# Changing a nanobody against archaeal ribosomal protein L14e

The target is the 50S ribosomal protein L14e from Archaea.

Target sequence: MVVERGRVCTKLLGREAGNICAITERVDKNFAMVVGPNVRKRRCNITHLELHDTKLELPDEASDDDFINELTKMIQ

Starting nanobody (VHH), numbered sequentially along the chain: EVQLVESGGGLVQAGGSLRLSCVASGITDGSFSQAWYRQPPGNERDWVATIFGGPPFYADSVKGRFTVSRDNAKNTLYLQMNSLEPEDTATYYCWDQGRKIWGQGTLVTVSS

Folding the sequences together gives this model.
Amino acid sequence: MVVERGRVCTKLLGREAGNICAITERVDKNFAMVVGPNVRKRRCNITHLELHDTKLELPDEASDDDFINELTKMIQ
Amino acid sequence: EVQLVESGGGLVQAGGSLRLSCVASGITDGSFSQAWYRQPPGNERDWVATIFGGPPFYADSVKGRFTVSRDNAKNTLYLQMNSLEPEDTATYYCWDQGRKIWGQGTLVTVSS
Repeated sequence: MVVERGRVCTKLLGREAGNICAITERVDKNFAMVVGPNVRKRRCNITHLELHDTKLELPDEASDDDFINELTKMIQ
Repeated sequence: EVQLVESGGGLVQAGGSLRLSCVASGITDGSFSQAWYRQPPGNERDWVATIFGGPPFYADSVKGRFTVSRDNAKNTLYLQMNSLEPEDTATYYCWDQGRKIWGQGTLVTVSS
């Protein structure tokens, strides 16, 4: 799986472990920004994410709320 | 209103198999448990497997040994556990992310 904007993931560690999120941007080789319905927007170590085969297809100008809305549809 | 009830745990010898079930009770209107977690004694709860759209995903420690499936008509999530090892000993929980609820857990003990 590619670490890229729109990649659907599950957080593996911490208080938000088990929750679905998506990568909004790759920060560097070790970190990505993530957001989800139960995941606060923050920098996350890529090794603490389980990458899924699914990628959200959202336009480049999509907001964090757009990502959250699409993820919410997936888990409903 | 909605509750998740795990079952199927028990004592098993290493190399054995168990099948866990997670039933969503209280009449669901479209969503139910999508993930399995486990909490080894004295440790934090760890992710095991997830299924929603598409193929299931597994933690590296269980790949090839565990299989998740879902029966939407019965609102039931399953975890088939094969080739069990002592380190698989834990309380297993199902998680419904849409409703943000955990089940009560079912204990699996694997002896050598």

Every structure and every effect on binding described here is a computed prediction, not a measurement.

## Mutant 1: Y58→L

With Y58→L, in the binder's CDR2, predicted binding suffers badly relative to the starting design. The tyrosine only grazes target E50, yet with leucine in its place the binder cannot be positioned reliably on the target. So faint a contact does not explain so large a loss. The ring may help support the binder's own structure, in a way that a branched aliphatic side chain cannot.

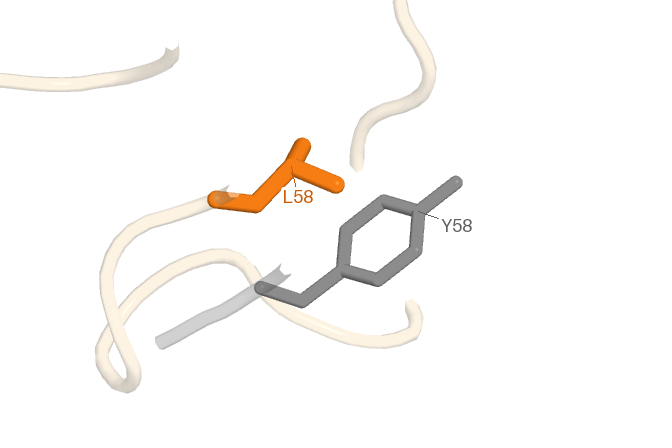
Y58→L, with no target residue near enough to draw; in the close-ups, old side chains are gray, new ones orange and target residues blue. These views use one predicted model apiece and draw its polar contacts as dashes; the text counts only contacts that most of the models share.

## Mutant 2: Y58→F

In this model, Y58→F appears to leave the binder worse at binding the target, though the loss is smaller than with leucine. Phenylalanine keeps the ring of the residue that brushed target E50 and gives up only the hydroxyl, but the docking still becomes uncertain. Taken together, the two substitutions suggest that both the ring and its hydroxyl contribute something, and Y58 stays.

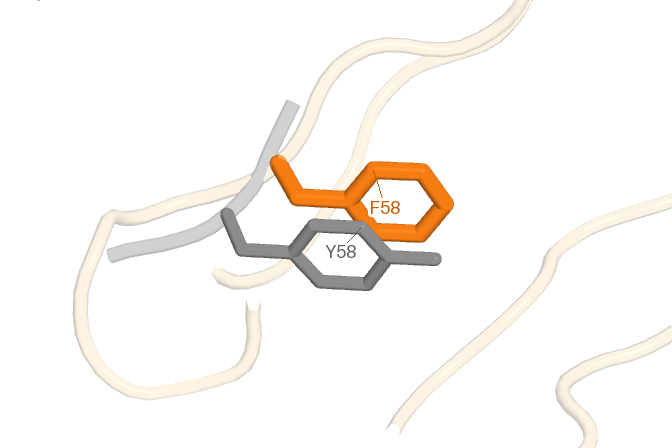
Y58→F in the binder's CDR2, with no target residue close enough to be shown.

## Mutant 3: Q97→R and K100→Q

Given Q97→R and K100→Q, both in CDR3, computed binding drops sharply. In the starting design, binder Q97 lies against target N19 and I20 and hydrogen-bonds to the I20 backbone, while binder K100 rests on target N38 and hydrogen-bonds to it. The mutant has no dependable pose.

Arginine is longer than glutamine and its side chain cannot accept a hydrogen bond, while glutamine lacks the reach and charge of lysine. Either could upset this polar patch, and their effects cannot be separated here.

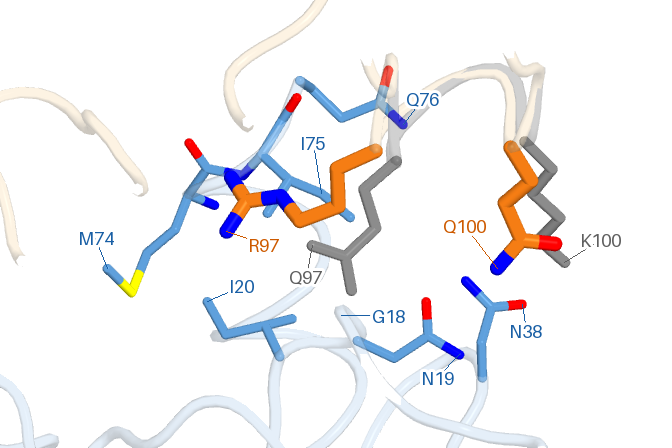
Q97→R and K100→Q, with the mutant laid onto the earlier pose, near target G18, N19, I20, N38 and M74 to Q76.

## Mutant 4: S31→T and F57→W

With S31→T in CDR1 and F57→W in CDR2, predicted binding suffers heavily. Binder S31 makes only glancing contact with target I75 and Q76, whereas F57 sits against target H52. Both changes add bulk, and afterwards the model finds no convincing placement for the binder. The larger indole may fit poorly beside H52, but the branched threonine could also be responsible.

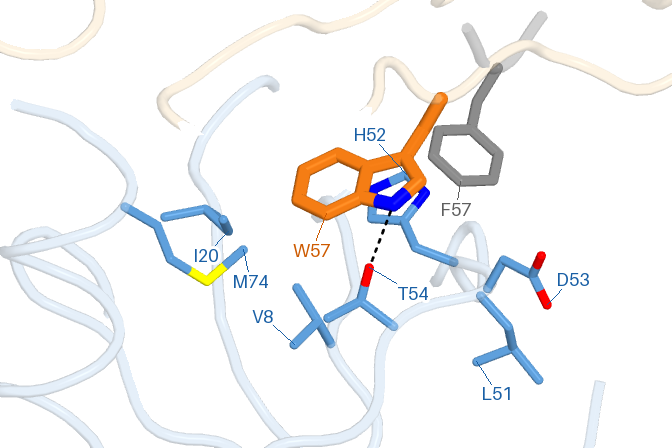
F57→W beside target L51, H52, D53 and T54, with V8, I20 and M74 also drawn.

## Mutant 5: Q34→S

In the model, Q34→S appears to make the binder much worse at binding the target. This CDR1 glutamine has no persistent contact with the target, yet shortening it to serine leaves the complex poorly defined. The contacts offer no explanation, although an indirect role in holding the neighbouring loops is possible.

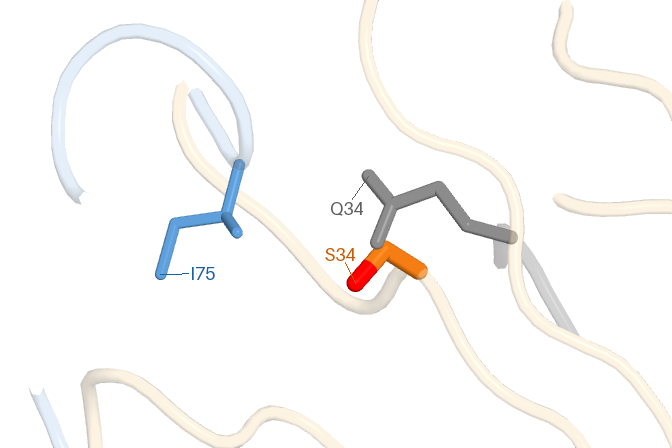
Q34→S, shown with target I75.

## Mutant 6: G98→H

Expected binding drops with G98→H, in CDR3. The glycine makes no consistent target contact in the starting design, and the histidine mutant docks too uncertainly for any new contact to be read. In this pose, a fairly polar ring may gain too little to pay for the space it takes or the backbone freedom it removes.

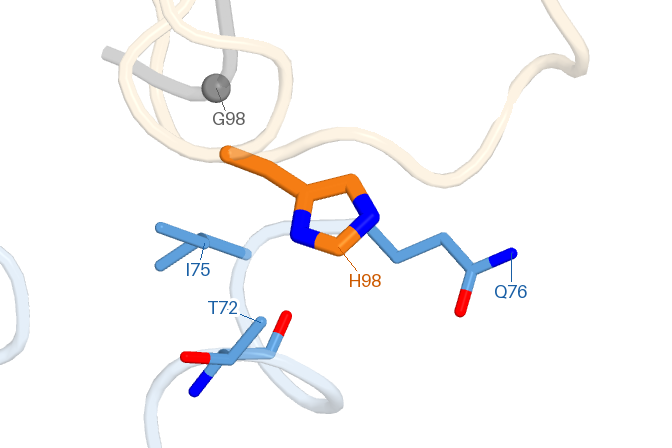
G98→H near target T72, I75 and Q76.

## Mutant 7: G98→A

As for G98→A, predicted binding suffers here too. There is no lasting glycine contact to lose and alanine adds just a methyl group, but the binder's placement again becomes unreliable. Since a small and a large side chain both do harm, bulk alone is an unlikely cause. The loop may benefit from glycine's flexibility, at least as the starting design sits on the target.

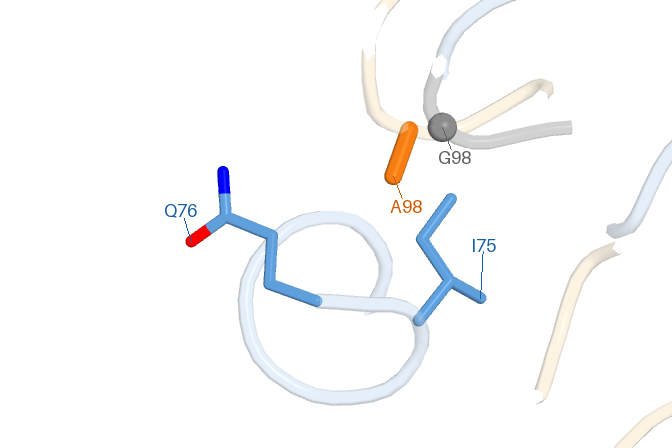
G98→A beside target I75 and Q76.

## Mutant 8: F57→K

In this model, F57→K appears to leave the binder far worse at binding. The CDR2 ring that leaned on target H52 becomes a flexible, positively charged chain, and no trustworthy pose remains. Target E50 and D53 are nearby, but their negative charges do not rescue the lysine. Exposed salt bridges often yield little, and here they may be a poor trade for nonpolar contact.

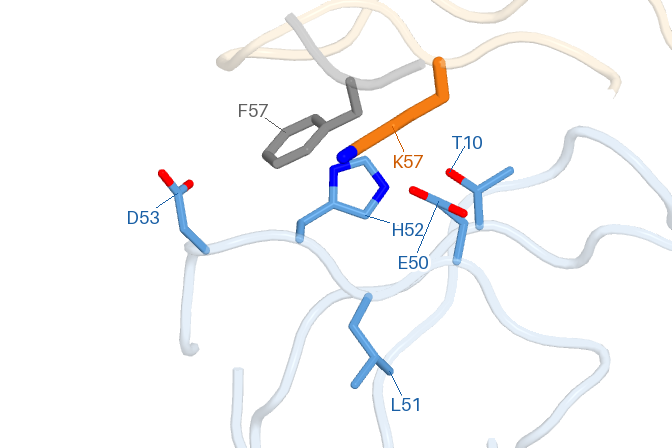
F57→K among target T10, E50, L51, H52 and D53.

## Mutant 9: F52→I

Given F52→I, in CDR2, modelled binding falls steeply. Binder F52 covers target I20 and M74, a hydrophobic patch shared between a strand and a helix. With isoleucine the binder no longer settles into a clear position. Hydrophobicity alone therefore seems insufficient, and the reach and flat face of the ring are probably needed to span the patch.

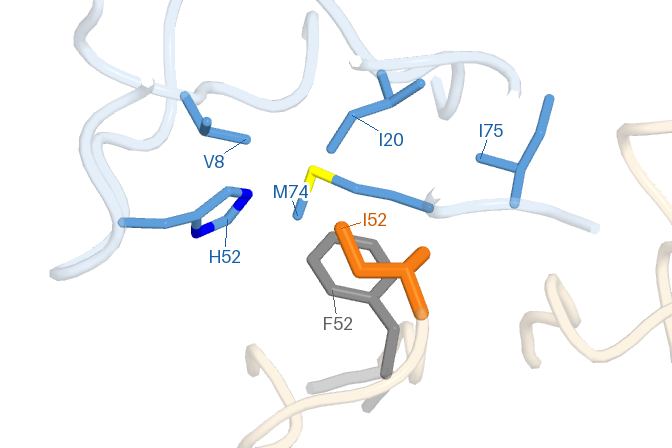
F52→I with target V8, I20, H52, M74 and I75.

## Mutant 10: T50→H and F57→L

With T50→H and F57→L together in CDR2, predicted binding suffers severely. Binder T50 just reaches target T10 and F57 rests against target H52, but the mutant's contacts cannot be assigned with confidence. Histidine may be too large for the threonine's place, leucine may replace the ring poorly, or both may be true. The starting design remains the best design so far.

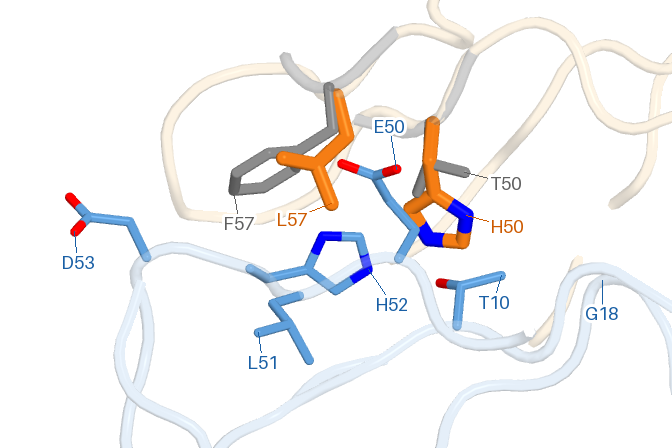
T50→H and F57→L, with the mutant laid onto the earlier pose, near target T10, G18 and E50 to D53.

## Mutant 11: G53→L and F57→V

In this model, the CDR2 changes G53→L and F57→V appear to leave the binder far better at binding the target. Where G53 had no regular contact, L53 now lies against target T54 and M74, extending the hydrophobic surface beside binder F52. V57 meets target E50, whereas the phenylalanine met H52.

The whole binder shifts as well. Its framework residue Y37 gives up its packing and hydrogen bond with target G18 and bonds instead to the backbone of A17. Framework W47 leaves target E50 and gains contact with A17 and G18.

A plausible reading is that leucine supplies a new anchor while the smaller valine allows the binder to reseat, though neither change is tested alone. Both are carried forward in what is now the best design so far.

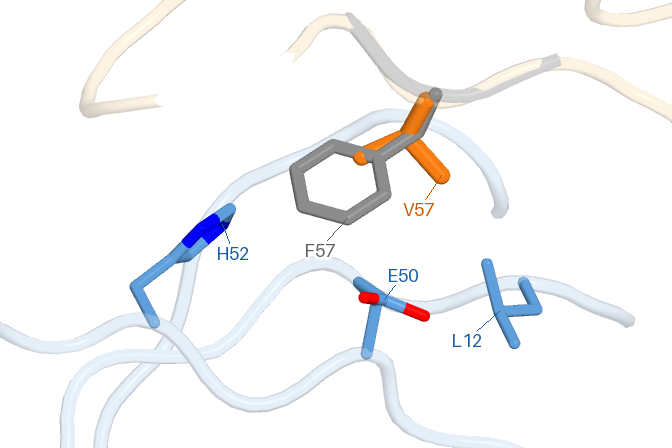
F57→V, with the old binder laid onto the new pose, beside target L12, E50 and H52.

## Mutant 12: F52→S and W95→L

Given F52→S in CDR2 and W95→L in CDR3, computed binding drops below that of the best design so far. Binder F52 spans target I20, M74 and I75 in the shifted pose, and serine keeps only I20. Binder W95 hydrogen-bonds to target N19, which the leucine side chain cannot do, and L95 finds no lasting contact.

The neighbours adjust too. Binder L53 trades target T54 for I75, and binder Q97 loses its N19 contact and I20 backbone bond, bonding to the target's G18 backbone instead. Lost hydrophobic cover and a disturbed polar network could each account for the result.

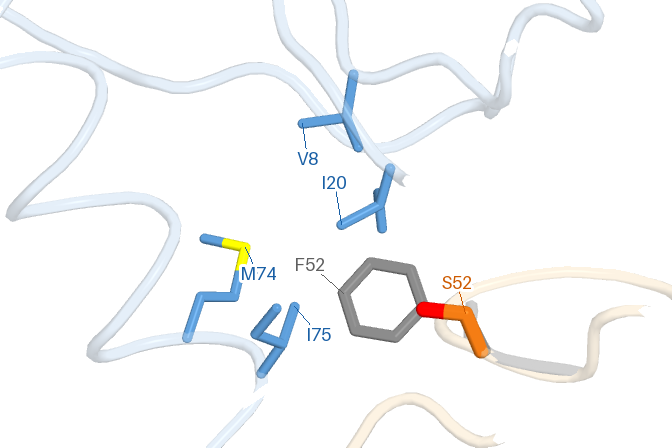
F52→S facing target V8, I20, M74 and I75.

## Mutant 13: K100→D

In the case of K100→D, predicted binding suffers. The CDR3 lysine hydrogen-bonds to target N38 and the backbone of P37, while the short aspartate keeps no hold on the target. The backbone of binder Q97 also loses its bond to N38. Binder Y37 takes over from W95 in bonding to target N19, and W95 settles against N19 and N38, but this does not make up the loss. The P37–N38 loop seems to suit a long hydrogen-bond donor.

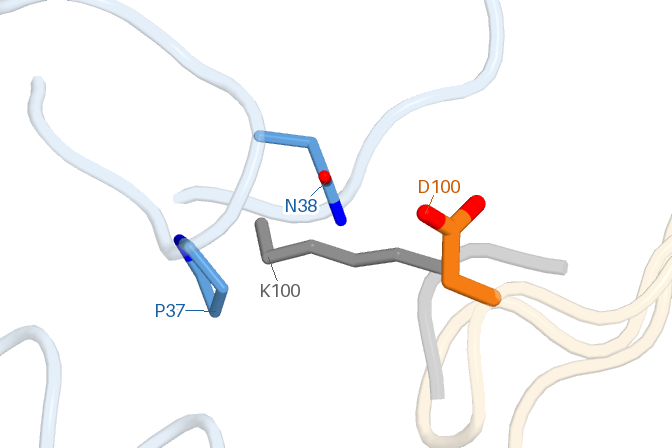
K100→D next to target P37 and N38.

## Mutant 14: G98→P

In the model, G98→P appears to leave the binder no better or worse at binding. In the best design so far, the G98 backbone hydrogen-bonds to target Q76. Proline loses that bond but lays its ring against I75 and Q76, and the two effects may roughly cancel. The change is not kept, but it suggests that CDR3 does not need glycine's flexibility in this pose.

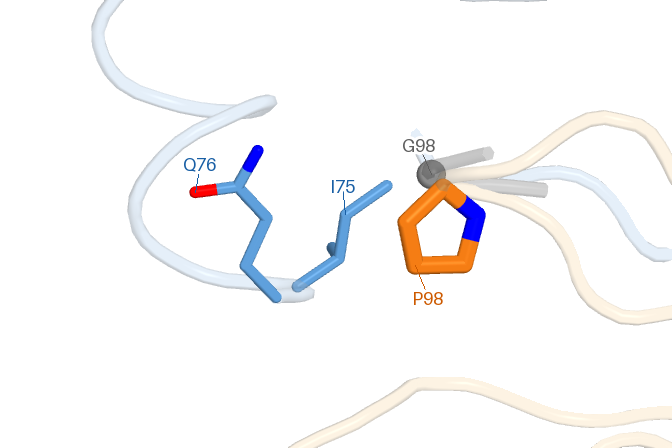
G98→P alongside target I75 and Q76.

## Mutant 15: S31→T and G98→D

Expected binding drops a long way with S31→T in CDR1 and G98→D in CDR3. Where binder S31 only skimmed target I75 and Q76, T31 hydrogen-bonds to the I75 backbone. D98 replaces the glycine's backbone bond to Q76 with a hydrogen bond of its own and presses against both I75 and Q76.

These added contacts do not explain the loss. Bringing a carboxylate against nonpolar I75 may carry a desolvation cost, but S31→T was also present in mutant 4, so neither change can be singled out.

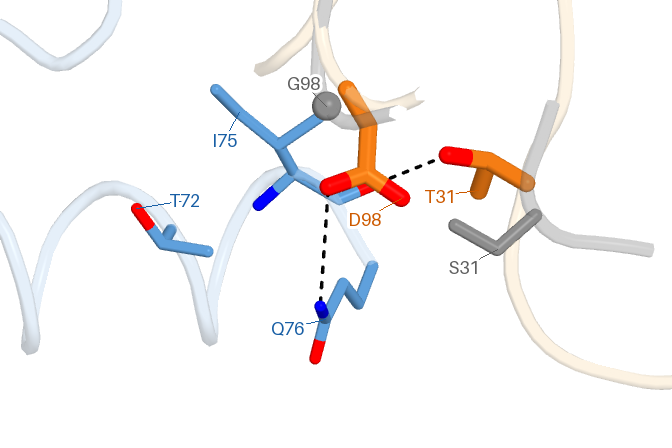
S31→T and G98→D near target T72, I75 and Q76.

## Mutant 16: Q34→E

With Q34→E, in CDR1, modelled binding suffers. The glutamine has no stable target contact, and the glutamate makes only a marginal one with I75, so the contacts say little. Glutamate preserves the shape but adds a charge and removes the amide donor. Together with the serine result, this hints that the position needs both length and a neutral amide.

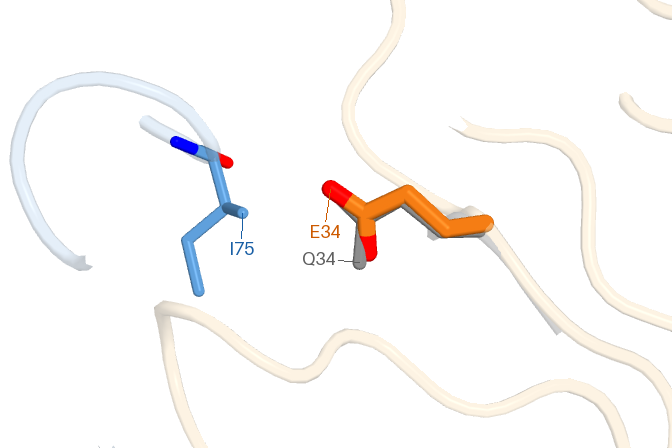
Q34→E, drawn with target I75.

## Mutant 17: V57→F and K100→S

In this model, V57→F in CDR2 and K100→S in CDR3 appear to leave the binder much worse at binding. The restored phenylalanine reaches target T10, L12 and H52 in addition to the valine's partner, E50. Serine, meanwhile, loses the lysine's hydrogen bonds to target P37 and N38. The bonds from binder T50 to the target's G18 backbone and from binder G98 to target Q76 also disappear.

Losing the lysine probably hurts, as it did in mutant 13. The larger ring may also displace its neighbours despite touching more of the target, but its share is unresolved.

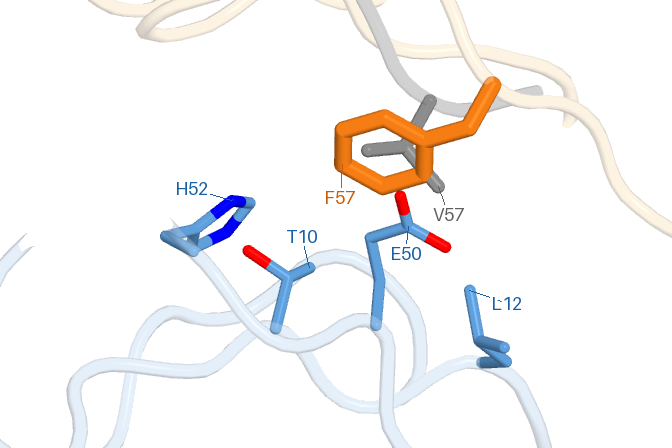
V57→F among target T10, L12, E50 and H52.

## Mutant 18: G98→F

Given G98→F, predicted binding rises. The glycine's backbone bond to target Q76 gives way to a CDR3 ring nestled against P37 and the helix residues L71, T72 and I75. Elsewhere, binder S31 closes onto target I75, T50 comes against target T10, and Y37 gains a hydrogen bond to target N19.

This largely nonpolar surface between loop and helix seems to reward a big hydrophobic side chain, which would explain why the smaller proline only breaks even. Histidine is more polar and alanine much smaller, and both were tried before the pose shifted, so they are imperfect comparisons. G98→F joins L53 and V57 in the best design so far.

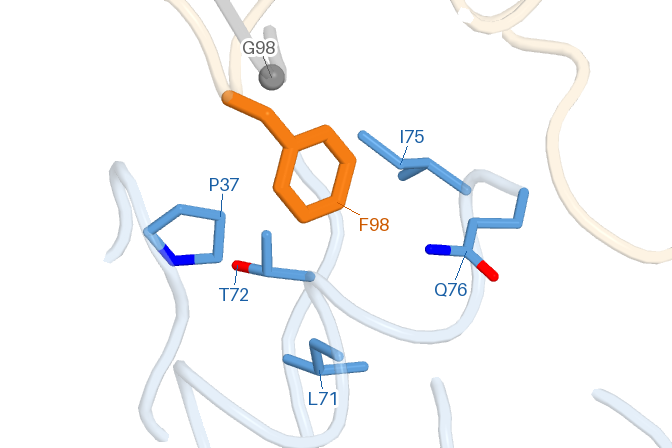
G98→F with target P37, L71, T72, I75 and Q76.

## Mutant 19: G30→S

As for G30→S, computed binding is essentially unaffected. Neither glycine nor serine at this CDR1 position stays in contact with the target. The hydrogen bond from binder Y37 to target N19 is lost at no evident cost, which suggests that it contributes little. The change is not carried forward.

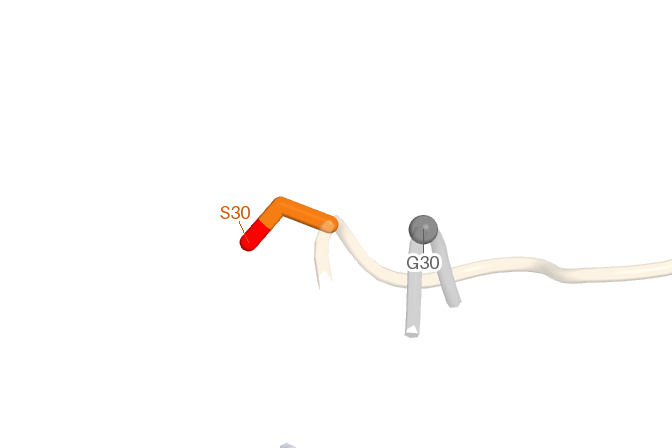
G30→S in the binder's CDR1, with no target residue within drawing distance.

## The final design and what the target asks of a binder

The best design overall is mutant 18, which carries G53→L, F57→V and G98→F. It is predicted to bind far better than the starting nanobody, and its interface is modelled with confidence.

Final sequence: EVQLVESGGGLVQAGGSLRLSCVASGITDGSFSQAWYRQPPGNERDWVATIFLGPPVYADSVKGRFTVSRDNAKNTLYLQMNSLEPEDTATYYCWDQFRKIWGQGTLVTVSS

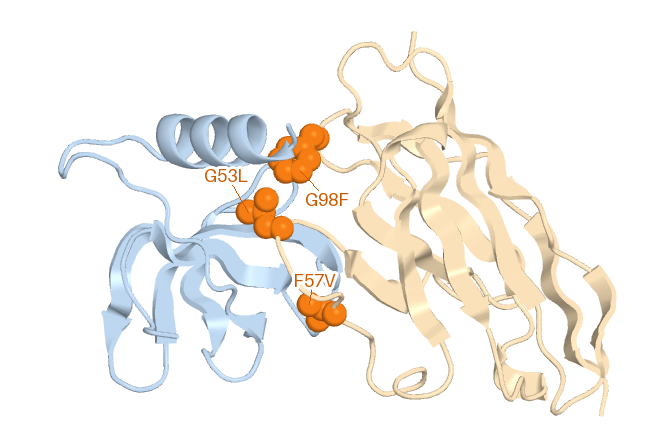
The whole final complex, with the target pale blue, the binder pale orange and the changed side chains L53, V57 and F98 as orange spheres.

The predictions favor hydrophobic cover over the target's C-terminal helix and the surface next to it. That means an aromatic ring at binder position 52 against target I20 and I75, and another at 98 against P37, L71, T72 and I75. They also favor leucine at binder 53, on target T54 and M74, together with a compact valine at 57, on T10 and E50, although these two are supported only as a pair.

Beside this patch, the modelled interface calls for hydrogen-bonding side chains of suitable reach. Binder Q97 bonds to the target's I20 backbone, W95 to N19, and the long donor K100 to P37 and N38. Binder Y37, W47 and T50 complete the site around target L12, A17 and G18.

The predictions argue against shrinking binder F52, replacing K100 with a short or acidic residue, and putting lysine at 57. Aspartate at 98, threonine at 31 and large rings at 57 are suspect, but were introduced only alongside other changes. Binder Y58 and Q34 are best kept despite having little or no contact with the target, since every replacement tried at either position lowers predicted binding.